A nanobody against an archaeal HypC/HybG/HupF family hydrogenase formation chaperone

Target chaperone: MCLAYPGKVVELKNKGAVALVDYGNQQREASNVLMHAKPGQWVLVQQKVIVQTLSKKEALESLDAWSEAAKEETKES

Starting nanobody, numbered sequentially along the chain: QVQLVESGGGLVQAGGSLRLSCAASGFTFPINVMAWYRQAPGKEREWVAAILVIGGLTKYADSVKGRFTISRDNAKNTVYLQMNSLKPEDTAVYYCYVYSDRDYWGQGTQVTVSA

Predicted complex (target, then binder):
């Protein structure tokens, strides 16, 4: 299962056409012309384009799934 | 070096059709999404339509759904906007938009729809 890691829109640029998306440890610009996400919204980005918005609940569930995958990788014994 | 060349604008009667083209050249990074915006005199620039390059997903503003169609020619990095059933409120400068390594805007092409 290949899922994009969710990010949170923290800033809009160029009258909303570009968004700055925060992944916790880094921020990257993405095009916002498909989804028109707003600051504070959670999003999925593919190839520098926001392709989906997520509810807060959906984003937290996705983050939990990624956290569980990381524990699985480090779980040896 | 990067260029966006718009064409196809002009004067048309209400109910008529126009096809806009925007040719993208000089890009060294992949183009990921292409879009059209428009700006009427004294109004803010508004989004019209967008197409995702991989997969071809399209989205439209509610004001143009069913009348406008965005498409692209992958071989030429060219996006089109087919505008049918034109109304006077469609009168605006239409801008091509491309996102690759960053956003790029065309210089715009005038569309005027007379009653």
């Amino acid at each position: 299962m290949c899922l994009a890691y969710p990010g949170k829109v923290v800033e809009l640029k160029n009258k909303g056409a570009v968004a700055l998306v925060d992944y916790g440890n880094q921020q990257r610009e993405a095009s916002n012309v498909l989804m028109h996400a707003k600051p504070g919204q959670w999003v999925l980005v593919q190839q520098k384009v926001i392709v989906q918005t997520l509810s807060k609940k959906e984003a937290l569930e996705s983050l939990d799934a990624w956290s569980e995958a990381a524990k699985e990788e480090t779980k040896e014994s | 070096q990067v260029q966006l060349v718009e064409s196809g604008g002009g004067l048309v009667q209400a109910g008529g059709s126009l096809r806009l083209s925007c040719a993208a050249s000089g890009f060294t990074f992949p183009i990921n999404v292409m879009a059209w915006y428009r700006q009427a005199p004294g109004k803010e620039r508004e989004w019209v339509a967008a197409i995702l390059v991989i997969g071809g997903l399209t989205k439209y503003a509610d004001s143009v759904k069913g009348r406008f169609t965005i498409s692209r020619d992958n071989a030429k990095n060219t996006v089109y906007l087919q505008m049918n059933s034109l109304k006077p409120e469609d009168t605006a400068v239409y801008y091509c938009y491309v996102y690759s390594d960053r956003d790029y805007w065309g210089q715009g092409t005038q569309v005027t729809v007379s009653a």

All structures and binding outcomes described here were computed, and none was measured.

The first design carried S100G in the binder's CDR3, and in the prediction it looked like a wash. Neither the starting nanobody nor the variant could be placed reliably on the target, so no contacts could be assigned to either residue. Glycine removes the serine side chain and gives the backbone more freedom, but this brought no apparent benefit. The starting sequence remained the reference, the design against which new edits were compared.

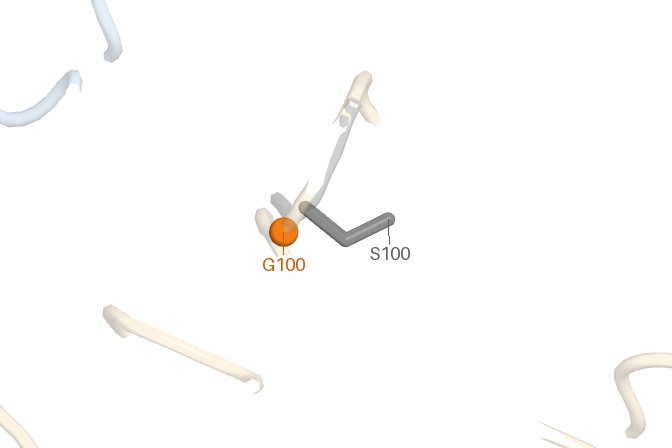
S100G, with the old side chain gray and the new one orange; target residues, blue in the close-ups, lie too far away to be drawn here. Only one of the repeated predictions is pictured each time, with dashes for its possible hydrogen bonds; the text follows the consensus of the predictions, so the two can differ.

A35W in CDR1, together with Y97L in CDR3, appeared to impair predicted binding. The pair put a large indole in place of a methyl group and exchanged a phenol for a smaller aliphatic side chain. The binding mode was uncertain before and after, so the loss could not be traced to a contact or to either edit. Both were discarded.

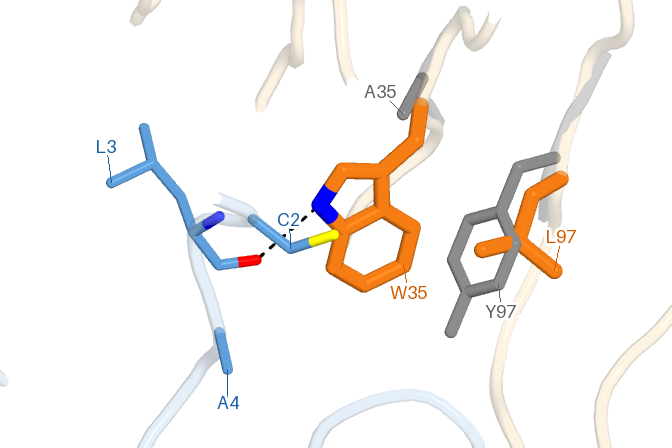
A35W and Y97L with target C2, L3 and A4, the old binder superposed on the new pose.

With V33I in CDR1 and Y99R in CDR3, the binder was predicted to hold the target more loosely. The first edit added a single carbon, while the second replaced an aromatic ring with a flexible, positively charged chain. The latter was the greater chemical change, but with no dependable model of the complex their effects could not be separated. The reference was unchanged.

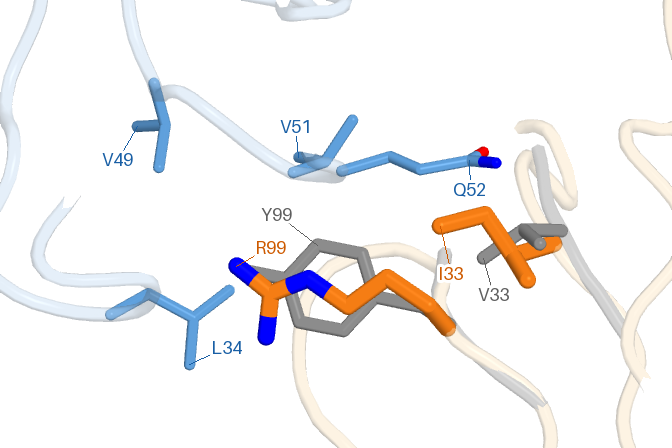
Y99R and V33I with target L34, V49, V51 and Q52, the old binder superposed on the new pose.

The L57I mutant, altered in CDR2, looked about level with the reference in the calculation. The original leucine had no reliable placement, and the isoleucine only grazed target L34. The two residues have the same size and similar hydrophobicity, and moving the branch point apparently mattered little at so marginal a contact. Leucine was retained.

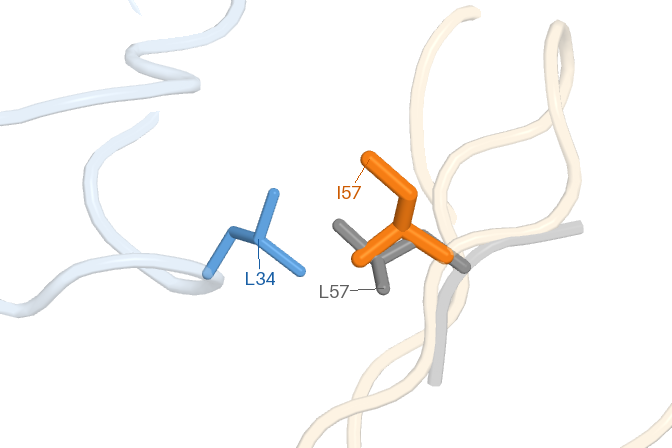
L57I beside target L34.

L52N, also in CDR2, appeared to have no real effect on predicted binding. It exchanged a hydrocarbon side chain for a polar amide of similar size, and neither version settled convincingly on the target. Indifference to an edit under those conditions said little about what the position would need in a well-formed interface. The edit was not carried forward.

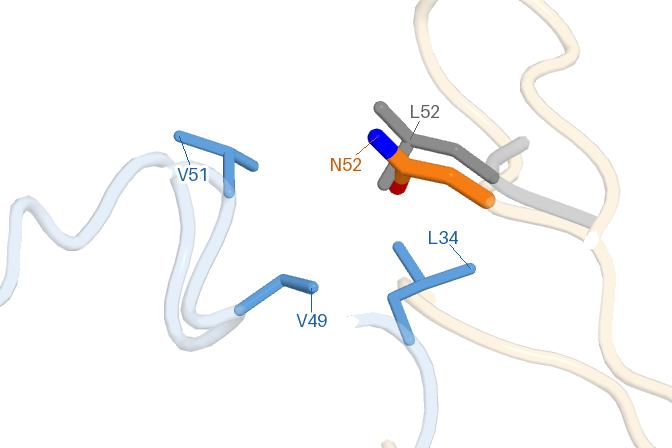
L52N with target L34, V49 and V51.

Once A50Y was introduced at the beginning of CDR2, modelled binding became weaker. Tyrosine needs far more room than alanine, and crowding was one possible cause. The complex remained too poorly defined to show a clash, however, and the reference kept its alanine.

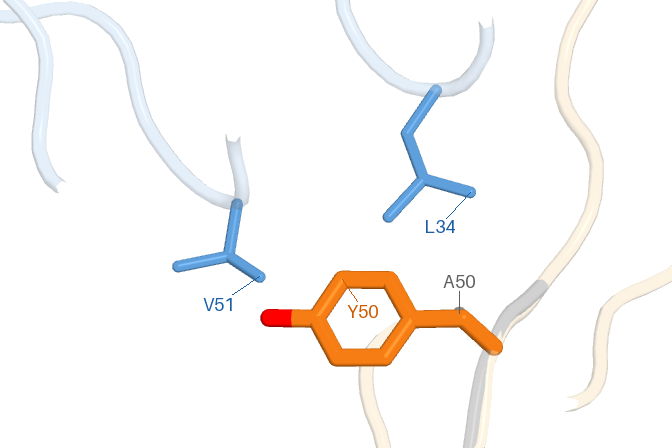
A50Y with target L34 and V51, the old binder superposed on the new pose.

The double mutant with F29S in CDR1 and I54L in CDR2 looked like an improvement in predicted binding. The nanobody now took up a recognizable position on the target, although S29 made no lasting contact and L54 merely brushed target Q47. Such slight contacts did not explain the gain. An indirect effect on the loops was possible, and neither edit could be credited alone. This design became the reference.

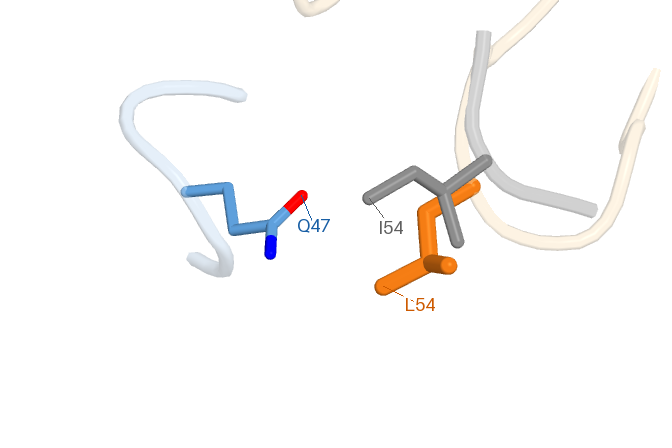
I54L beside target Q47.

K59R in CDR2, combined with Y99H in CDR3, appeared to weaken binding in the model. In the reference, binder K59 lay against target L34, and binder Y99 rested on target V18 and S31. The variant lost this defined arrangement. Arginine preserved the charge but changed the shape of the side chain's tip, and histidine offered a smaller, more polar ring. Either might have disturbed the packing, and both were dropped.

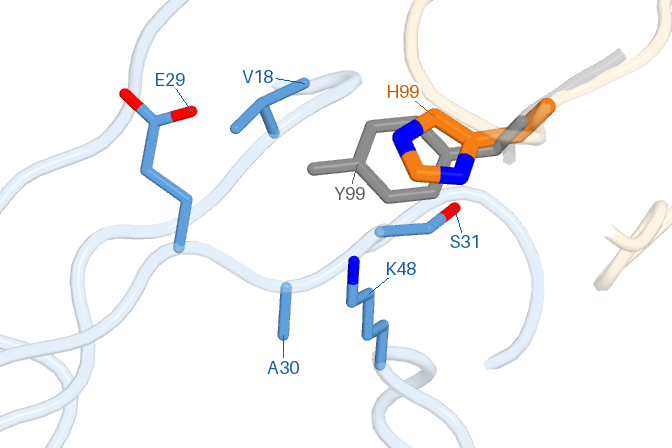
Y99H with target V18, E29, A30, S31 and K48.

When K59R was paired with Y99E, the binder was predicted to bind much more loosely than the reference. The contacts of K59 with target L34 and of Y99 with target V18 and S31 again gave way to an uncertain placement. Since this design differed from the preceding one only at position 99, it suggested that glutamate suited the site less well than histidine. A carboxylate lacks a flat ring for packing and is costly to withdraw from water. The reference stood.

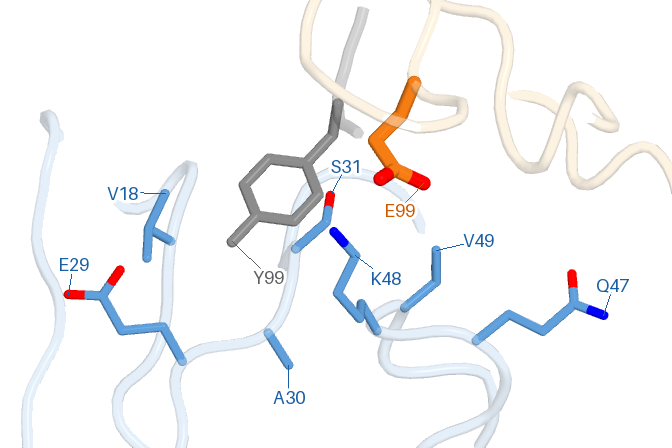
Y99E with target V18, E29, A30, S31, Q47, K48 and V49.

The L54Y mutant looked like a large improvement in computed binding. Like the leucine before it, the tyrosine made only glancing contact with target Q47, and the new interactions arose elsewhere. Binder A35 came to pack against target V33, while binder Y97 formed hydrogen bonds to target S31 and the backbone of target A17. The larger CDR2 residue may have favored a better seating of the whole nanobody, though its own contact did not show how. The design, now carrying S29 and Y54, became the reference.

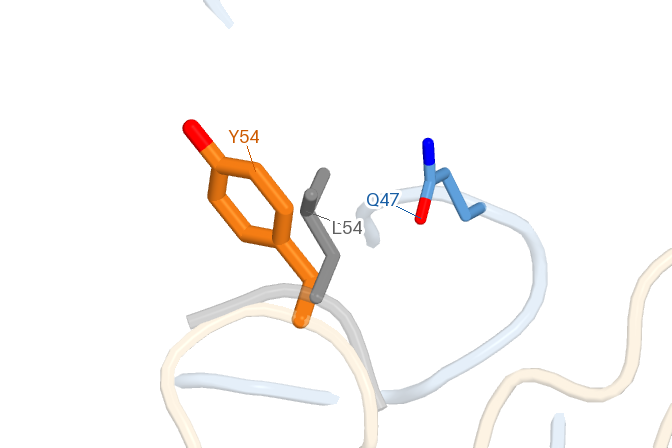
L54Y beside target Q47.

N32Q in CDR1, with L52I in CDR2, appeared to impair predicted binding severely. Binder N32 had packed against target Q47 and hydrogen-bonded to its backbone, and binder L52 had lain on a hydrophobic patch formed by target L34, V49 and V51. After the edits, no reliable binding mode remained. Both were conservative, but glutamine carries its amide one carbon farther out and isoleucine branches closer to the backbone. One or both sites probably depended on exact geometry, and the pair was rejected.

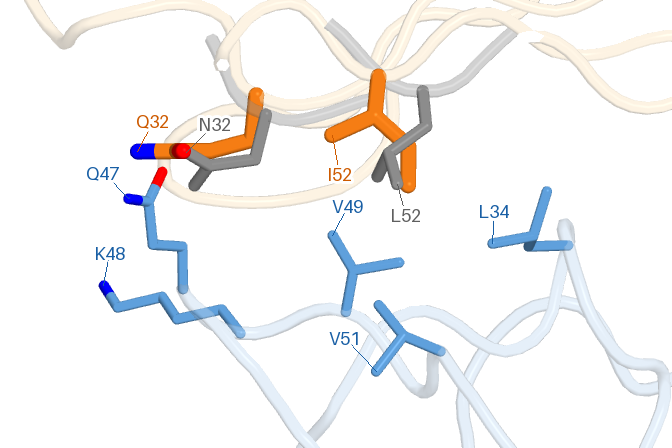
L52I and N32Q with target L34, Q47, K48, V49 and V51.

With K59L and Y97R in place, the binder was expected to bind far more weakly. In the reference, K59 packed on target L34, while Y97 lay against target A17 and V33 and hydrogen-bonded to S31 and the A17 backbone. The variant could not be positioned with confidence. Arginine may have brought an unwelcome charge to a largely nonpolar surface, and leucine lacked the reach and charge of lysine. Their shares in the loss were unresolved, and neither was kept.

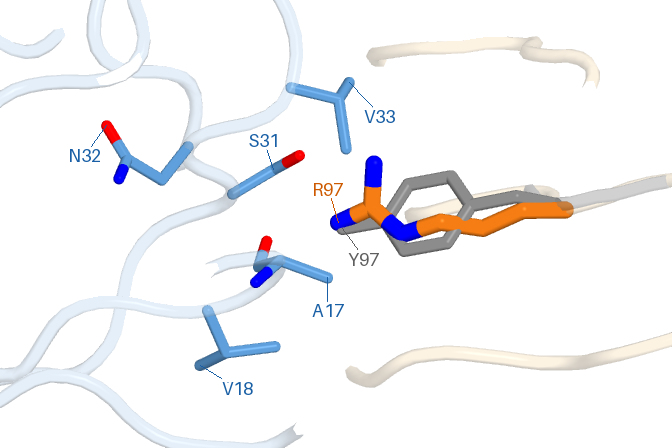
Y97R with target A17, V18, S31, N32 and V33, the variant superposed on the earlier design's pose.

The single mutant K59V looked like a large step backward in the prediction. The lysine's contact with target L34 disappeared, along with any well-defined complex. Lysine can pack through its long hydrocarbon stem while leaving its charged end in water. The short, branched valine probably could not reproduce that arrangement, even though it was the more hydrophobic residue. K59 stayed in the reference.

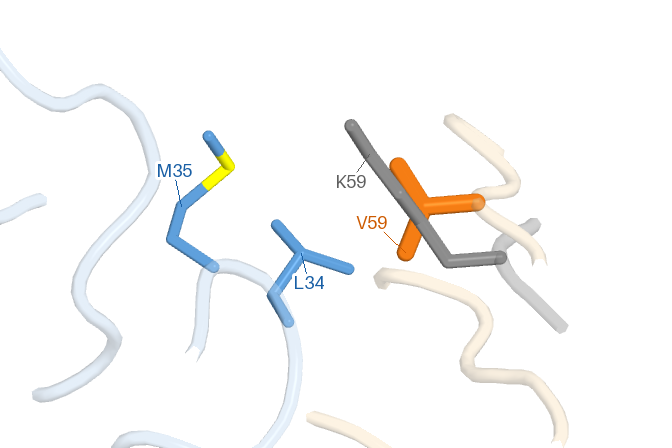
K59V with target L34 and M35.

Y97T appeared to improve predicted binding. The tyrosine's packing on target A17 and V33 was lost, as were its hydrogen bonds to S31 and the A17 backbone, and the threonine made no persistent contact in their place. Elsewhere, however, binder framework residue R45 gained hydrogen bonds to target N14, including its backbone. Removing the bulky ring may have let the framework settle against that target loop. A residue with favorable-looking contacts had thus proved replaceable, and the design with S29, Y54 and T97 became the reference.

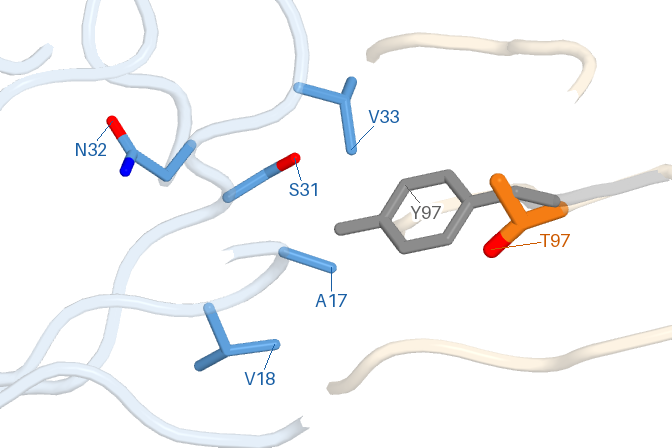
Y97T with target A17, V18, S31, N32 and V33.

Once N32D was made, the binder was predicted to grip the target less tightly. Aspartate still packed against target Q47 but lost the hydrogen bond to its backbone. Binder L52 also parted from target L34, while binder Y99 gained a contact with target V18. Aspartate has nearly the shape of asparagine but lacks its side-chain hydrogen-bond donor, which suggested that the amide had been donating to a backbone carbonyl. Asparagine was retained.

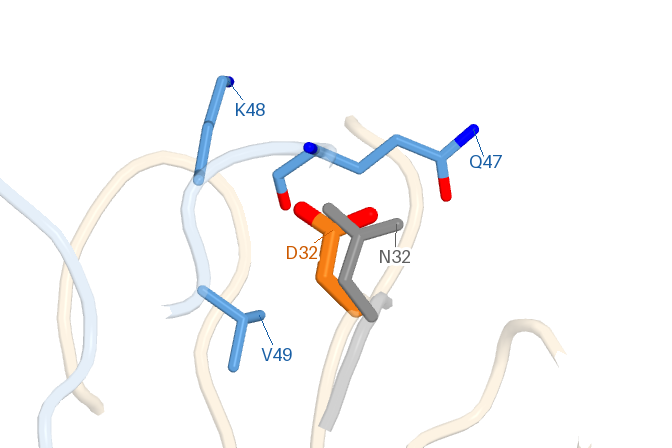
N32D with target Q47, K48 and V49.

The S100P mutant looked like a major setback for modelled binding. The serine had only skimmed target K48, yet with proline the nanobody no longer had a dependable position. So faint a contact was unlikely to account for the loss. Proline restricts the backbone and removes its amide hydrogen, and it may have distorted CDR3 next to Y99. Glycine had been neutral here, though in the poorly defined starting complex. The edit was discarded.

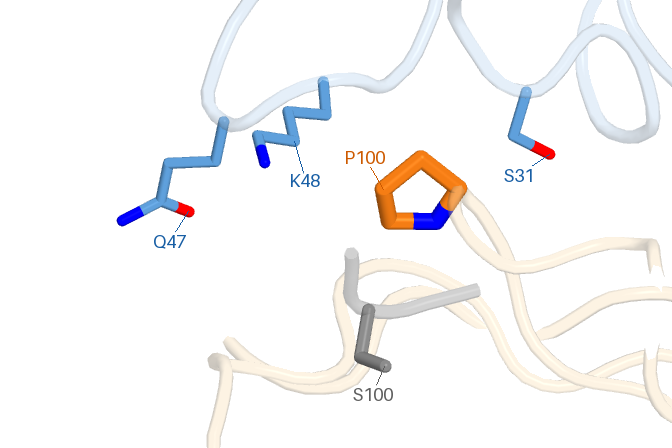
S100P with target S31, Q47 and K48, the variant superposed on the earlier design's pose.

L52D, together with D103E in CDR3, appeared to reduce predicted binding sharply. Binder L52 had covered target L34, V49 and V51, and binder D103 had hydrogen-bonded to target N14 while packing on V18. None of these contacts could be established in the variant. A carboxylate would be a poor partner for the hydrophobic patch, and the longer glutamate might have overreached N14, but the design did not distinguish these explanations. The reference was unchanged.

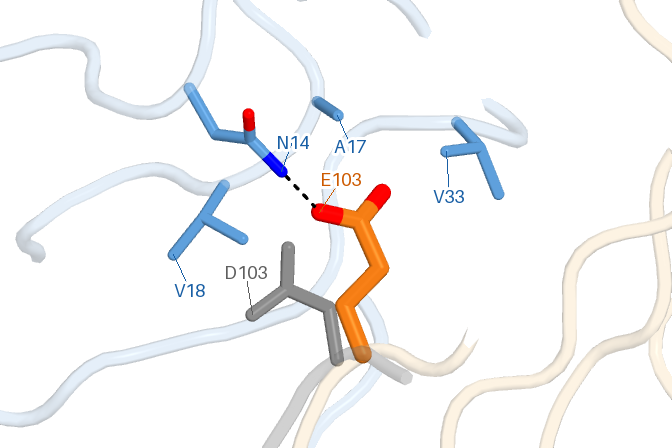
D103E with target N14, A17, V18 and V33.

With L52Y and Y99D combined, the binder was computed to bind much more loosely. Y52 kept the leucine's contacts with target L34, V49 and V51 and added a hydrogen bond to the backbone of target Q46. D99, however, made only slight contact with target S31, whereas the tyrosine in this reference had packed on A30, S31 and K48. The nanobody shifted, and its framework lost both the packing of Y37 on target V33 and the hydrogen bonds from R45 to target N14. Added bulk at 52, the missing ring at 99, or both could have caused the movement. Neither edit was kept.

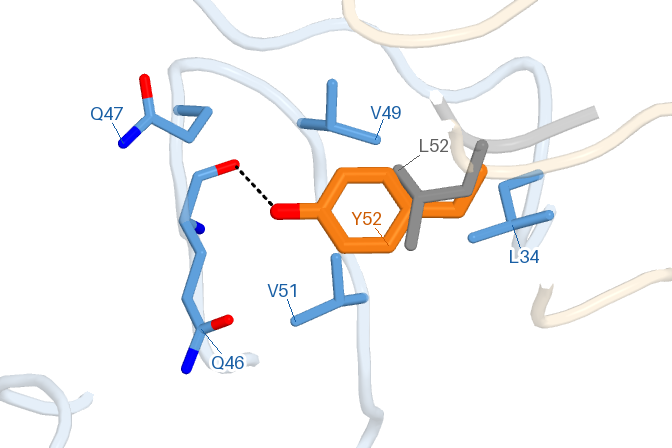
L52Y with target L34, Q46, Q47, V49 and V51.

The Y99F mutant looked like a step backward in predicted binding. Phenylalanine preserved the packing on target A30, S31 and K48 and also reached V18, so the contacts did not explain the decline. Only the hydroxyl had been removed. It may have suited the partly polar surroundings, although no hydrogen bond to the target had been assigned to it. The reference kept Y99.

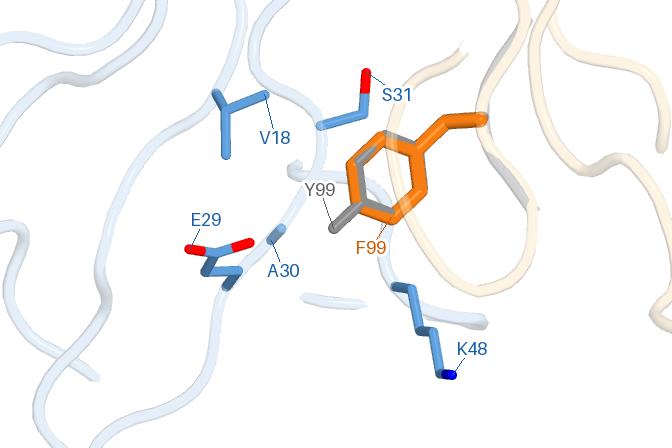
Y99F with target V18, E29, A30, S31 and K48.

The best design overall was therefore the one produced by Y97T. It differed from the start by F29S, I54Y (by way of leucine) and Y97T, was predicted to bind far better, and had a confidently modelled interface.

Its sequence was: QVQLVESGGGLVQAGGSLRLSCAASGFTSPINVMAWYRQAPGKEREWVAAILVYGGLTKYADSVKGRFTISRDNAKNTVYLQMNSLKPEDTAVYYCTVYSDRDYWGQGTQVTVSA

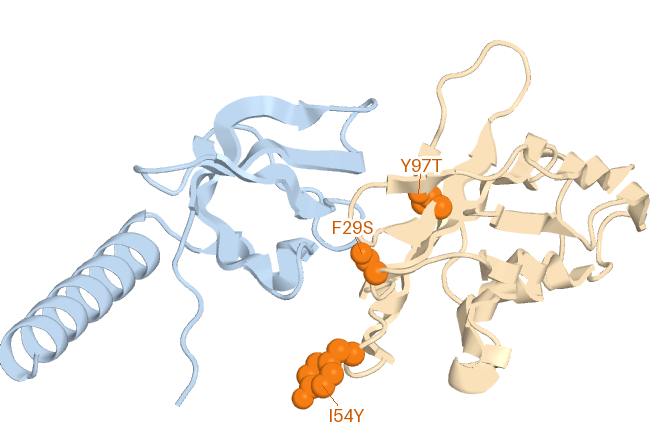
The final complex, with the target pale blue, the binder pale orange and the side chains that differ from the start shown as orange spheres.

Taken together, the predictions favored a binder that covered the target's hydrophobic V33, L34, V49 and V51 with well-fitting nonpolar surfaces. Binder V33, A35, Y37 and A50 met target V33, and binder A50, L52, L57 and the long K59 side chain gathered around target L34. L52 also reached V49 and V51. Around this patch lay polar anchors. The neutral amide of binder N32 bonded to the backbone of target Q47, binder R45 and D103 bonded to target N14, and binder W47 bonded to the backbone of target V33 while packing on H36. Binder W105 rested on target N14 and A17, and position 99 favored tyrosine, hydroxyl included, against target A30, S31 and K48.

The predictions also favored tyrosine at 54 and the small threonine at 97, both apparently acting through contacts elsewhere, while the contribution of S29 was never isolated. Single edits argued against aspartate at 32, valine at 59, phenylalanine at 99, proline at 100 and, in the starting background, tyrosine at 50. Charged residues at 52, 97 and 99 were also disfavored, although they were tested only alongside other edits. In these models, the target was best served by side chains that let the hydrophobic patch and its surrounding hydrogen bonds engage at the same time.